# Shaping a nanobody against a DUF4176 protein

The target is a DUF4176 domain-containing protein from Lactobacillales. Its binding site brings together a strand with an accessible backbone, a hydrophobic helical patch and a nearby loop.

Target sequence: MLPIGSIVFLQEGSQKLMIISRSVVVEEQGRNVLFDYSASLYPLGINPERTYYFNKENIDKVIFEGYKDEEEERFQELYEQWLEDEGSRYPKGKVVGKDK

Starting binder, a 125-residue nanobody: QVQLQESGGGLVQAGGSLRLSCTTSGFTSSIYALSWFRQAPGEEREFVGAIYVGSGSTYYADSVKGRFTISRDNAKNTFYLQMNSLKTEDTAVYYCAARTREPLSPVVLVEKTYWGQGTQVTVSS

Here is the predicted structure of the unmutated complex.
């Protein structure tokens, strides 16, 4: 799992995205789906009209890997445990043509 | 039962002003952002603007910047879209959308978006 502040390209995208959240459940049409990441456009930053949700498998290239410390390692441990305990309740969300 | 209700739409002449309201009720989670969208016939739904409830920061589409202002009644449940210097291209159904965010676990957040029914704004020349 990439840390907050990581910068990536998506497989069908041409814009740099900066990861701002991990482990997000999003309600889509009455269903709760899980995304590994949410991101904003680099370098503009947070904009409510342009928040991107995607999964690890949607990443084409990692430009920059964000800061990691013991708090980040603990976050990943808790998320992995949550996935084992609760993850089957939440199908993975799918990216649909957002960044063209 | 969560409800968003837009009101204040109507017919107005170009150059005029109109104030839309979005009244929220039944939310068990705090609204962290409220957005306004609009949709003209045969067009895709278009972002108009948003307010982050905690910071009060606002964001606007370029087409409305300087003419439209989003605000909130501090007492609670109502958000406003003040529309000034209206143009015929502002004619659309206007929707409010509320976003909530709450923890599901120490490391997982749930985000939900709730939509209103829409209110018609018609700007005549």
């Amino acid at each position: 799992m990439l840390p907050i502040g990581s910068i990536v390209f998506l497989q069908e995208g041409s814009q740099k995205l900066m990861i701002i959240s991990r482990s997000v459940v999003v309600e889509e049409q009455g269903r709760n789906v899980l995304f590994d990441y949410s991101a904003s456009l680099y370098p503009l930053g947070i904009n409510p009209e342009r928040t991107y949700y995607f999964n690890k498998e949607n990443i084409d290239k990692v430009i920059f890997e964000g800061y990691k410390d013991e708090e980040e390692e603990r976050f990943q441990e808790l998320y992995e445990q949550w996935l084992e305990d609760e993850g089957s309740r939440y199908p993975k969300g799918k990216v649909v043509g957002k960044d063209k | 039962q969560v409800q968003l209700q837009e009101s204040g739409g109507g017919l107005v002449q170009a150059g005029g002003s109109l104030r839309l309201s979005c009244t929220t009720s039944g939310f068990t989670s705090s609204i962290y952002a409220l957005s306004w969208f609009r949709q003209a016939p045969g067009e895709e739904r278009e972002f108009v603007g948003a307010i982050y409830v905690g910071s009060g920061s606002t964001y606007y589409a370029d087409s409305v910047k300087g003419r439209f202002t989003i605000s909130r009644d501090n007492a609670k449940n109502t958000f406003y879209l003040q529309m000034n210097s209206l143009k015929t291209e502002d004619t659309a159904v206007y929707y409010c959308a509320a976003r909530t965010r709450e923890p599901l676990s120490p490391v997982v957040l749930v985000e939900k978006t709730y939509w209103g029914q829409g209110t018609q704004v018609t700007v005549s020349s």

All structures and binding outcomes here are computed rather than measured. Numbering runs sequentially along each chain, not by an antibody scheme.

At the start, the binder's CDR3 loop pairs its backbone with target S23, V25 and E27, and rests side chains against target F75, L78, Y79 and W82. Its CDR2 loop covers target I46 and P48. Each candidate carries substitutions in the baseline, the best binder so far, and is compared with it.

1. Is V107→R a favourable change for binding? No, it is predicted to be highly unfavourable. Binder V107, in CDR3, nestles against target F75, L78 and Y79, whereas the arginine candidate cannot be placed reliably. A long, charged side chain is probably costly to bury among these hydrophobic residues. Valine stays.

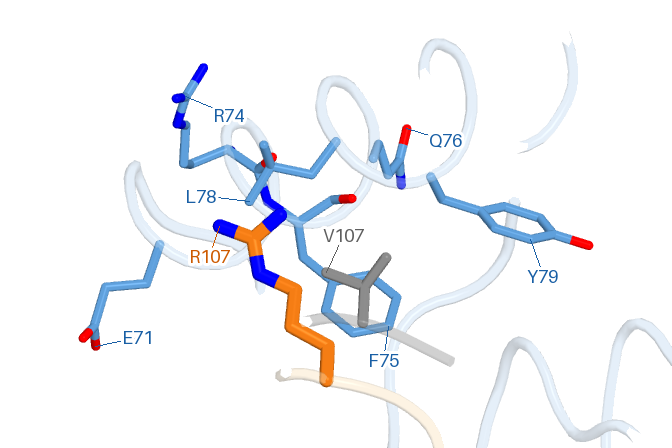
V107→R laid onto the earlier design's pose near target F75, L78 and Y79, with the old side chain gray, the new one orange and target residues blue. Here and below, any dashes link polar atoms that lie close in one sampled model; the description keeps to bonds found in a majority of the models.

2. Is R99→E worth pursuing? Not for binding, which is predicted to be about unchanged. Binder R99, in CDR3, only grazes target P48 and E49, while glutamate forms a salt bridge with target K98. That pairing may merely repay the cost of taking its charges away from water. The baseline keeps arginine.

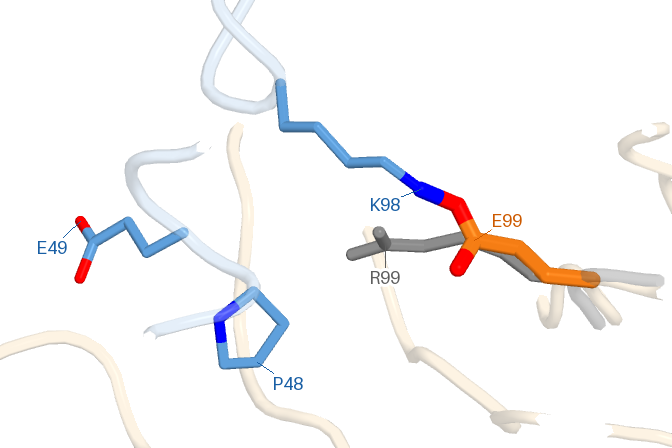
R99→E beside target P48, E49 and K98.

3. Does binding survive E111→M/K112→Y intact? No, predicted binding weakens, and the pair is dropped. In CDR3, binder E111 touches target V24 and Y53, hydrogen-bonds to that tyrosine and pairs its backbone with target V25 and E27. Binder K112 lies against target E27. The candidate has no dependable bound arrangement. Losing the carboxylate or the lysine's complementary charge could matter, but their effects cannot be separated here.

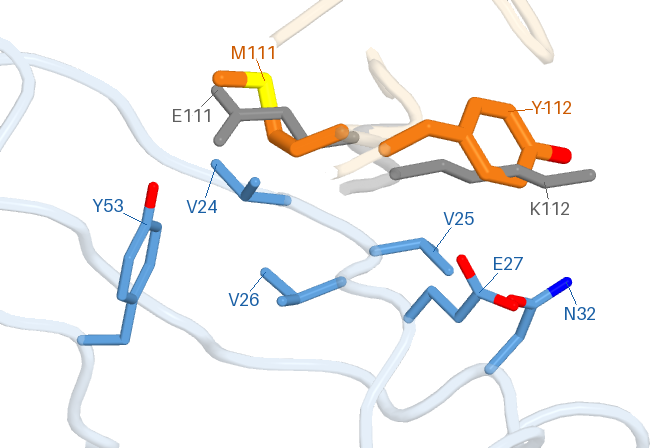
E111→M/K112→Y with target V24, V25, E27 and Y53.

4. Would V107→G disrupt binding? Yes, modelled binding is severely disrupted, so valine remains. Glycine removes the side chain that meets target F75, L78 and Y79, and the binder's placement becomes uncertain. It probably leaves the hydrophobic patch uncovered while making CDR3 more flexible. Simply avoiding a charge here is evidently not enough.

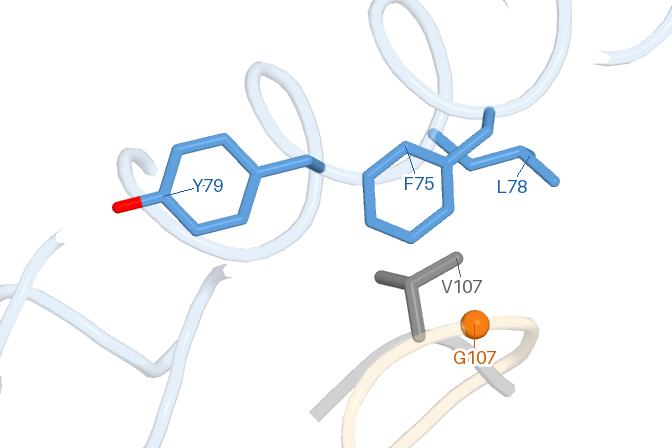
V107→G facing target F75, L78 and Y79.

5. Does the L104→Y candidate bind less well than the baseline? Yes, it is expected to bind less well. Binder L104, in CDR3, leans on target W82 and Y90, but with tyrosine no convincing complex emerges. Aromatic neighbours do not guarantee room for another ring, and the rigid, polar-tipped tyrosine may fit poorly. Leucine is retained.

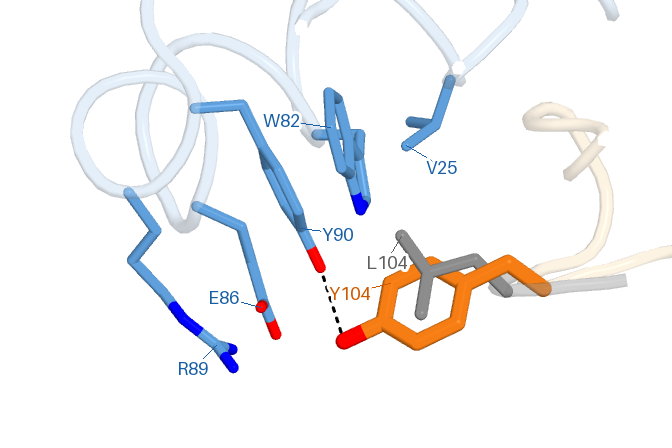
L104→Y near target V25, W82 and Y90.

6. Does E111→D compromise binding? No, it roughly matches the baseline in the prediction. Aspartate preserves the packing against target V24 and Y53, the hydrogen bond to Y53 and the backbone pairing with V25 and E27. A shorter acidic side chain seems able to do the same job. With nothing gained, glutamate stays.

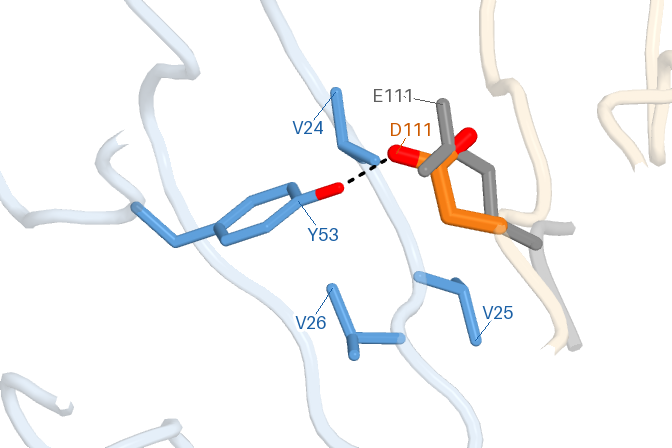
E111→D alongside target V24, V25, V26 and Y53.

7. Would you call V110→L a favourable change? Yes, it is computed to be favourable, and it joins the baseline. Both side chains at this CDR3 position lie against target V25, but the larger leucine may cover it more fully. Binder L104 also shifts from target W82 to V25, so the benefit could involve repacking of the loop.

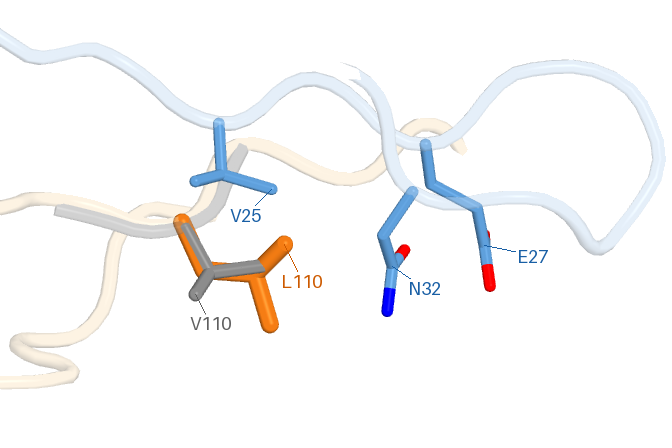
V110→L with target V25, E27 and N32.

8. Is the V107→M candidate worth pursuing? No, it is predicted to bind worse and is set aside. Methionine still reaches target F75 and L78 but misses Y79, and binder S105 loses touch with target W82. Hydrophobicity alone appears insufficient: a long, unbranched chain probably cannot reproduce the compact fit of valine.

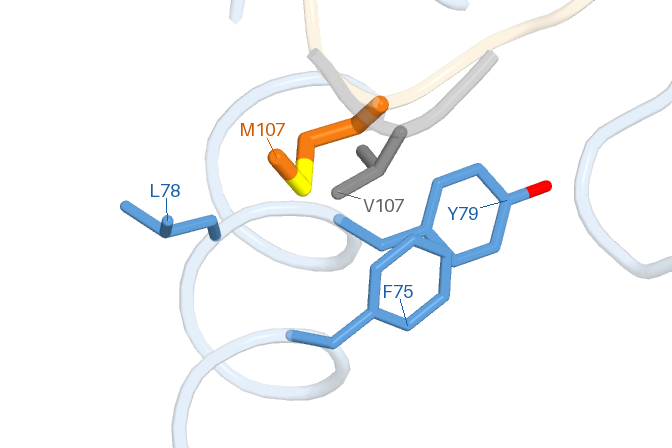
V107→M beside target F75, L78 and Y79.

9. Does binding come through Y59→Q/E111→A intact? No, it weakens in the model, and neither substitution is kept. Binder Y59, in CDR2, rests on target P48 and hydrogen-bonds to the backbone of target I46; glutamine instead bonds to target N47. Alanine at 111 keeps the backbone pairing but gives up target V24 and Y53. New contacts from binder A33, S35 and R99 to target P48 or E49 apparently do not compensate. Either substitution, or both, could be responsible.

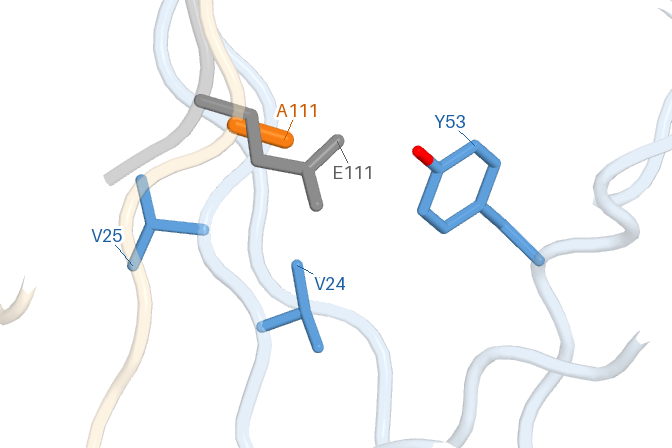
E111→A with target V24, V25 and Y53.

10. Would Y52→L/L110→V disrupt binding? No, predicted binding looks largely undisturbed. In CDR2, leucine at 52 keeps target P48 but loses I46. Valine at 110 still meets target V25, though binder L104 no longer does. Meanwhile binder A33 reaches target P48, and binder S35 and F37 reach target E49. These gains might offset the reversal of the earlier improvement at 110. The baseline keeps Y52 and L110.

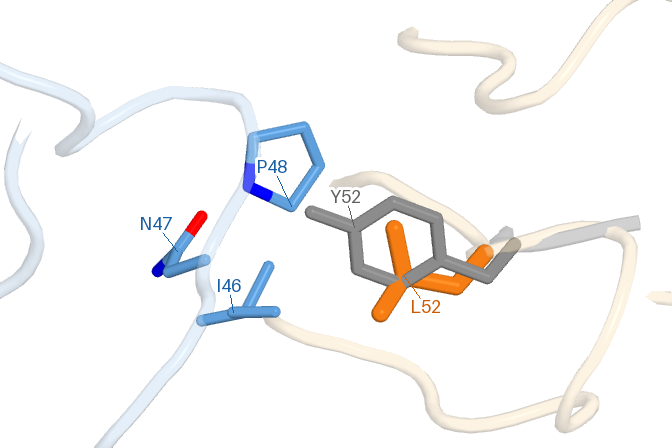
Y52→L near target I46, N47 and P48.

11. Does the L109→Y candidate bind less well than the baseline? No, it is expected to bind about as well. Binder L109, in CDR3, engages target S23 and V25 through backbone hydrogen bonds, and tyrosine retains the bond to V25 alone. A position that works through its main chain may have some freedom in its side chain. The substitution is not carried forward.

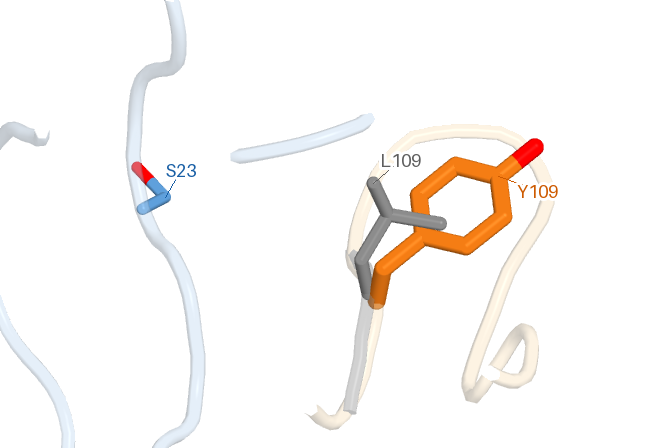
L109→Y next to target S23.

12. Does V107→F compromise binding? Yes, the predicted loss is large, and valine stays. Its fit against target F75, L78 and Y79 gives way to a complex with no trustworthy placement. Phenylalanine is hydrophobic but probably too bulky. Together with arginine, glycine and methionine, it suggests that this patch selects closely for size and shape.

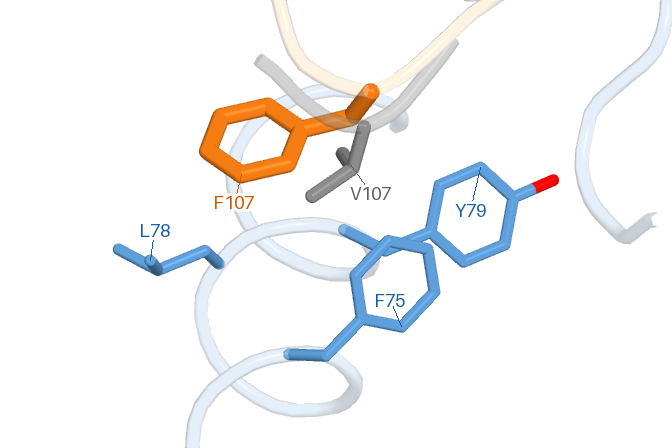
V107→F with target F75, L78 and Y79.

13. Is Y52→F a favourable change? It is predicted to be neutral, so tyrosine remains. Phenylalanine covers target I46 and P48 as tyrosine does, which suggests the hydroxyl is dispensable. Binder A33 gains contact with target P48, and binder S35 with target E49, without an evident benefit.

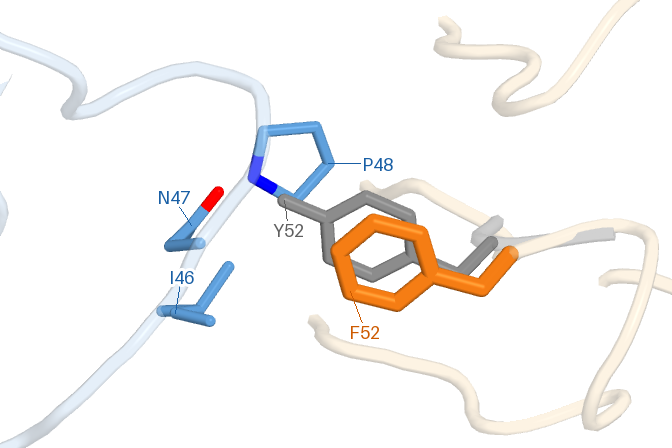
Y52→F beside target I46, N47 and P48.

14. Is P103→L/L109→I worth pursuing? Yes, it is predicted to bind better, and both CDR3 substitutions enter the baseline. Position 103 has no persistent target contact before or after, and isoleucine at 109 keeps the backbone bonds to target S23 and V25. Binder E111 even loses its packing against target Y53. The contacts do not explain the gain, and neither substitution can be credited alone.

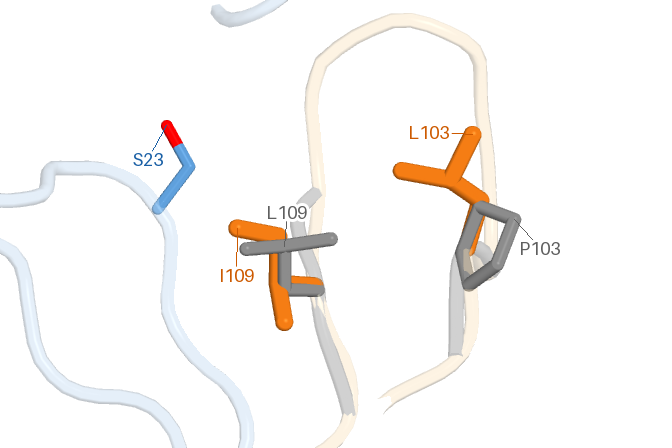
P103→L/L109→I with target S23.

15. Does binding survive L104→V intact? No, computed binding weakens, so leucine stays. Binder L104 now lies against target V25 and Y90, while the shorter valine holds neither. Binder F47 and A50 also lose target P48, although binder A33 and R99 pick it up and binder E111 regains its packing with target Y53. Since tyrosine also fares worse, leucine may offer a useful balance of reach and bulk.

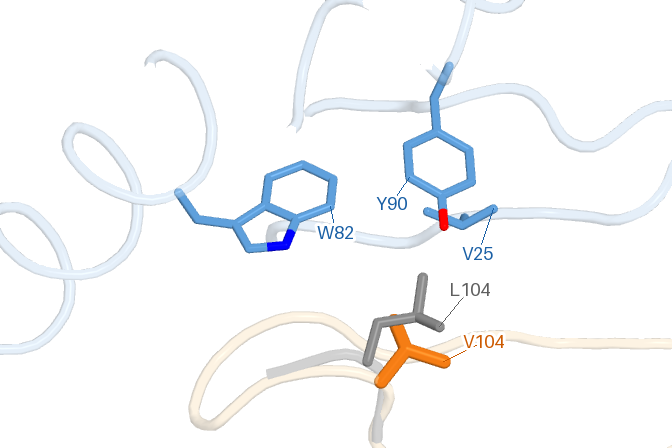
L104→V near target V25, W82 and Y90.

16. Would K112→V disrupt binding? No, modelled binding looks much the same. Valine touches target E27 as lysine does, so the positive charge seems unnecessary. Elsewhere, binder E111 regains packing with target Y53 while binder L104 loses target Y90. The baseline retains lysine.

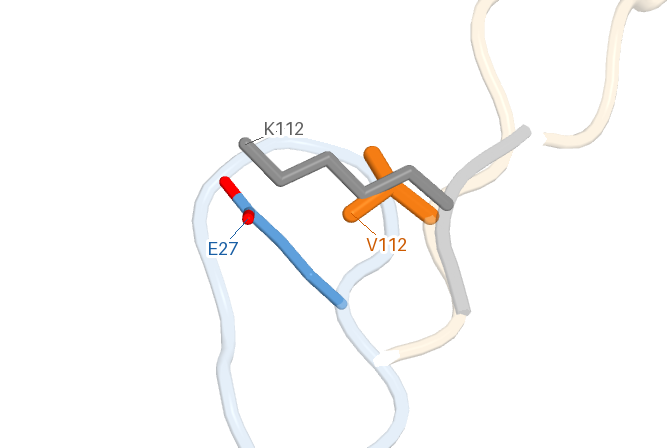
K112→V alongside target E27.

17. Does the A33→I candidate bind less well than the baseline? No, it is predicted to bind better and is adopted. Binder A33, in CDR1, makes no lasting target contact, and isoleucine only brushes target P48. Farther away, the backbone of binder V107 gains a hydrogen bond to target S23, while binder L104 loses target Y90. The larger side chain may act indirectly, by adjusting how the loops sit.

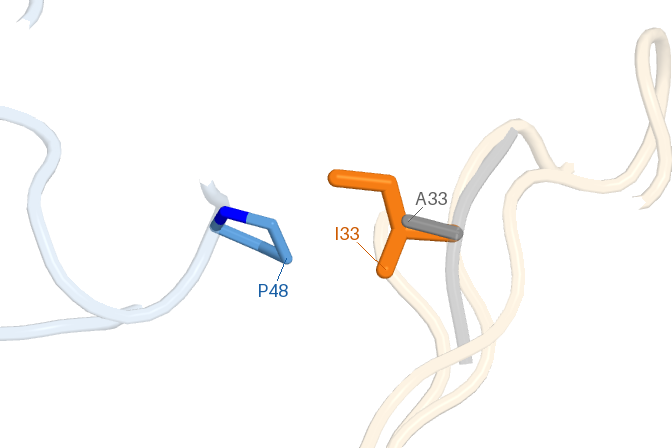
A33→I next to target P48.

The best design overall carries A33→I/P103→L/L109→I/V110→L. It is predicted to bind far better than the start, with moderate confidence in its modelled interface.

Final sequence: QVQLQESGGGLVQAGGSLRLSCTTSGFTSSIYILSWFRQAPGEEREFVGAIYVGSGSTYYADSVKGRFTISRDNAKNTFYLQMNSLKTEDTAVYYCAARTRELLSPVVILEKTYWGQGTQVTVSS

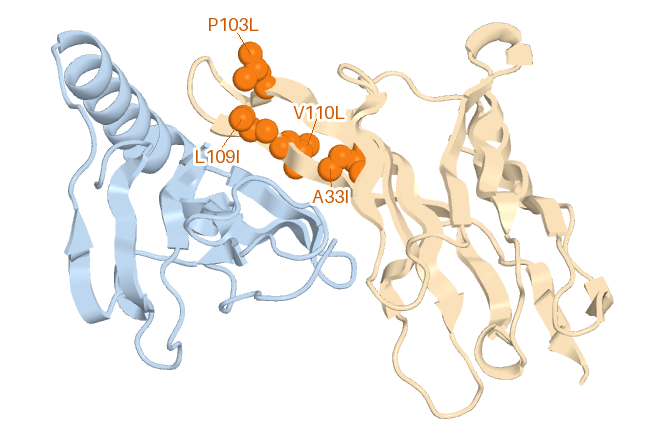
The whole final complex, with the target pale blue, the binder pale orange and side chains that differ from the start as orange spheres.

The predictions favour a binder whose CDR3 pairs with the target's strand while covering its helical patch. Binder positions 109 and 111 supply backbone bonds to target S23, V25 and E27. Compact valine at 107 suits target F75, L78 and Y79, and binder V108, never varied, lies against target Y79 and W82. Leucines at binder 104 and 110 cover target V25, and either acidic residue at 111 can bond to target Y53.

At the target's loop around P48, binder Y59 and a tyrosine or phenylalanine at 52 provide packing, and isoleucine is preferred to alanine at 33. Binder L103 and I109 are favoured as a pair, while positive charge at 99 or 112 appears optional. The predictions argue against charge, extra bulk or glycine at 107, and against tyrosine or valine at 104. Removing the acid at 111 also calls for caution, though that evidence comes only from paired substitutions.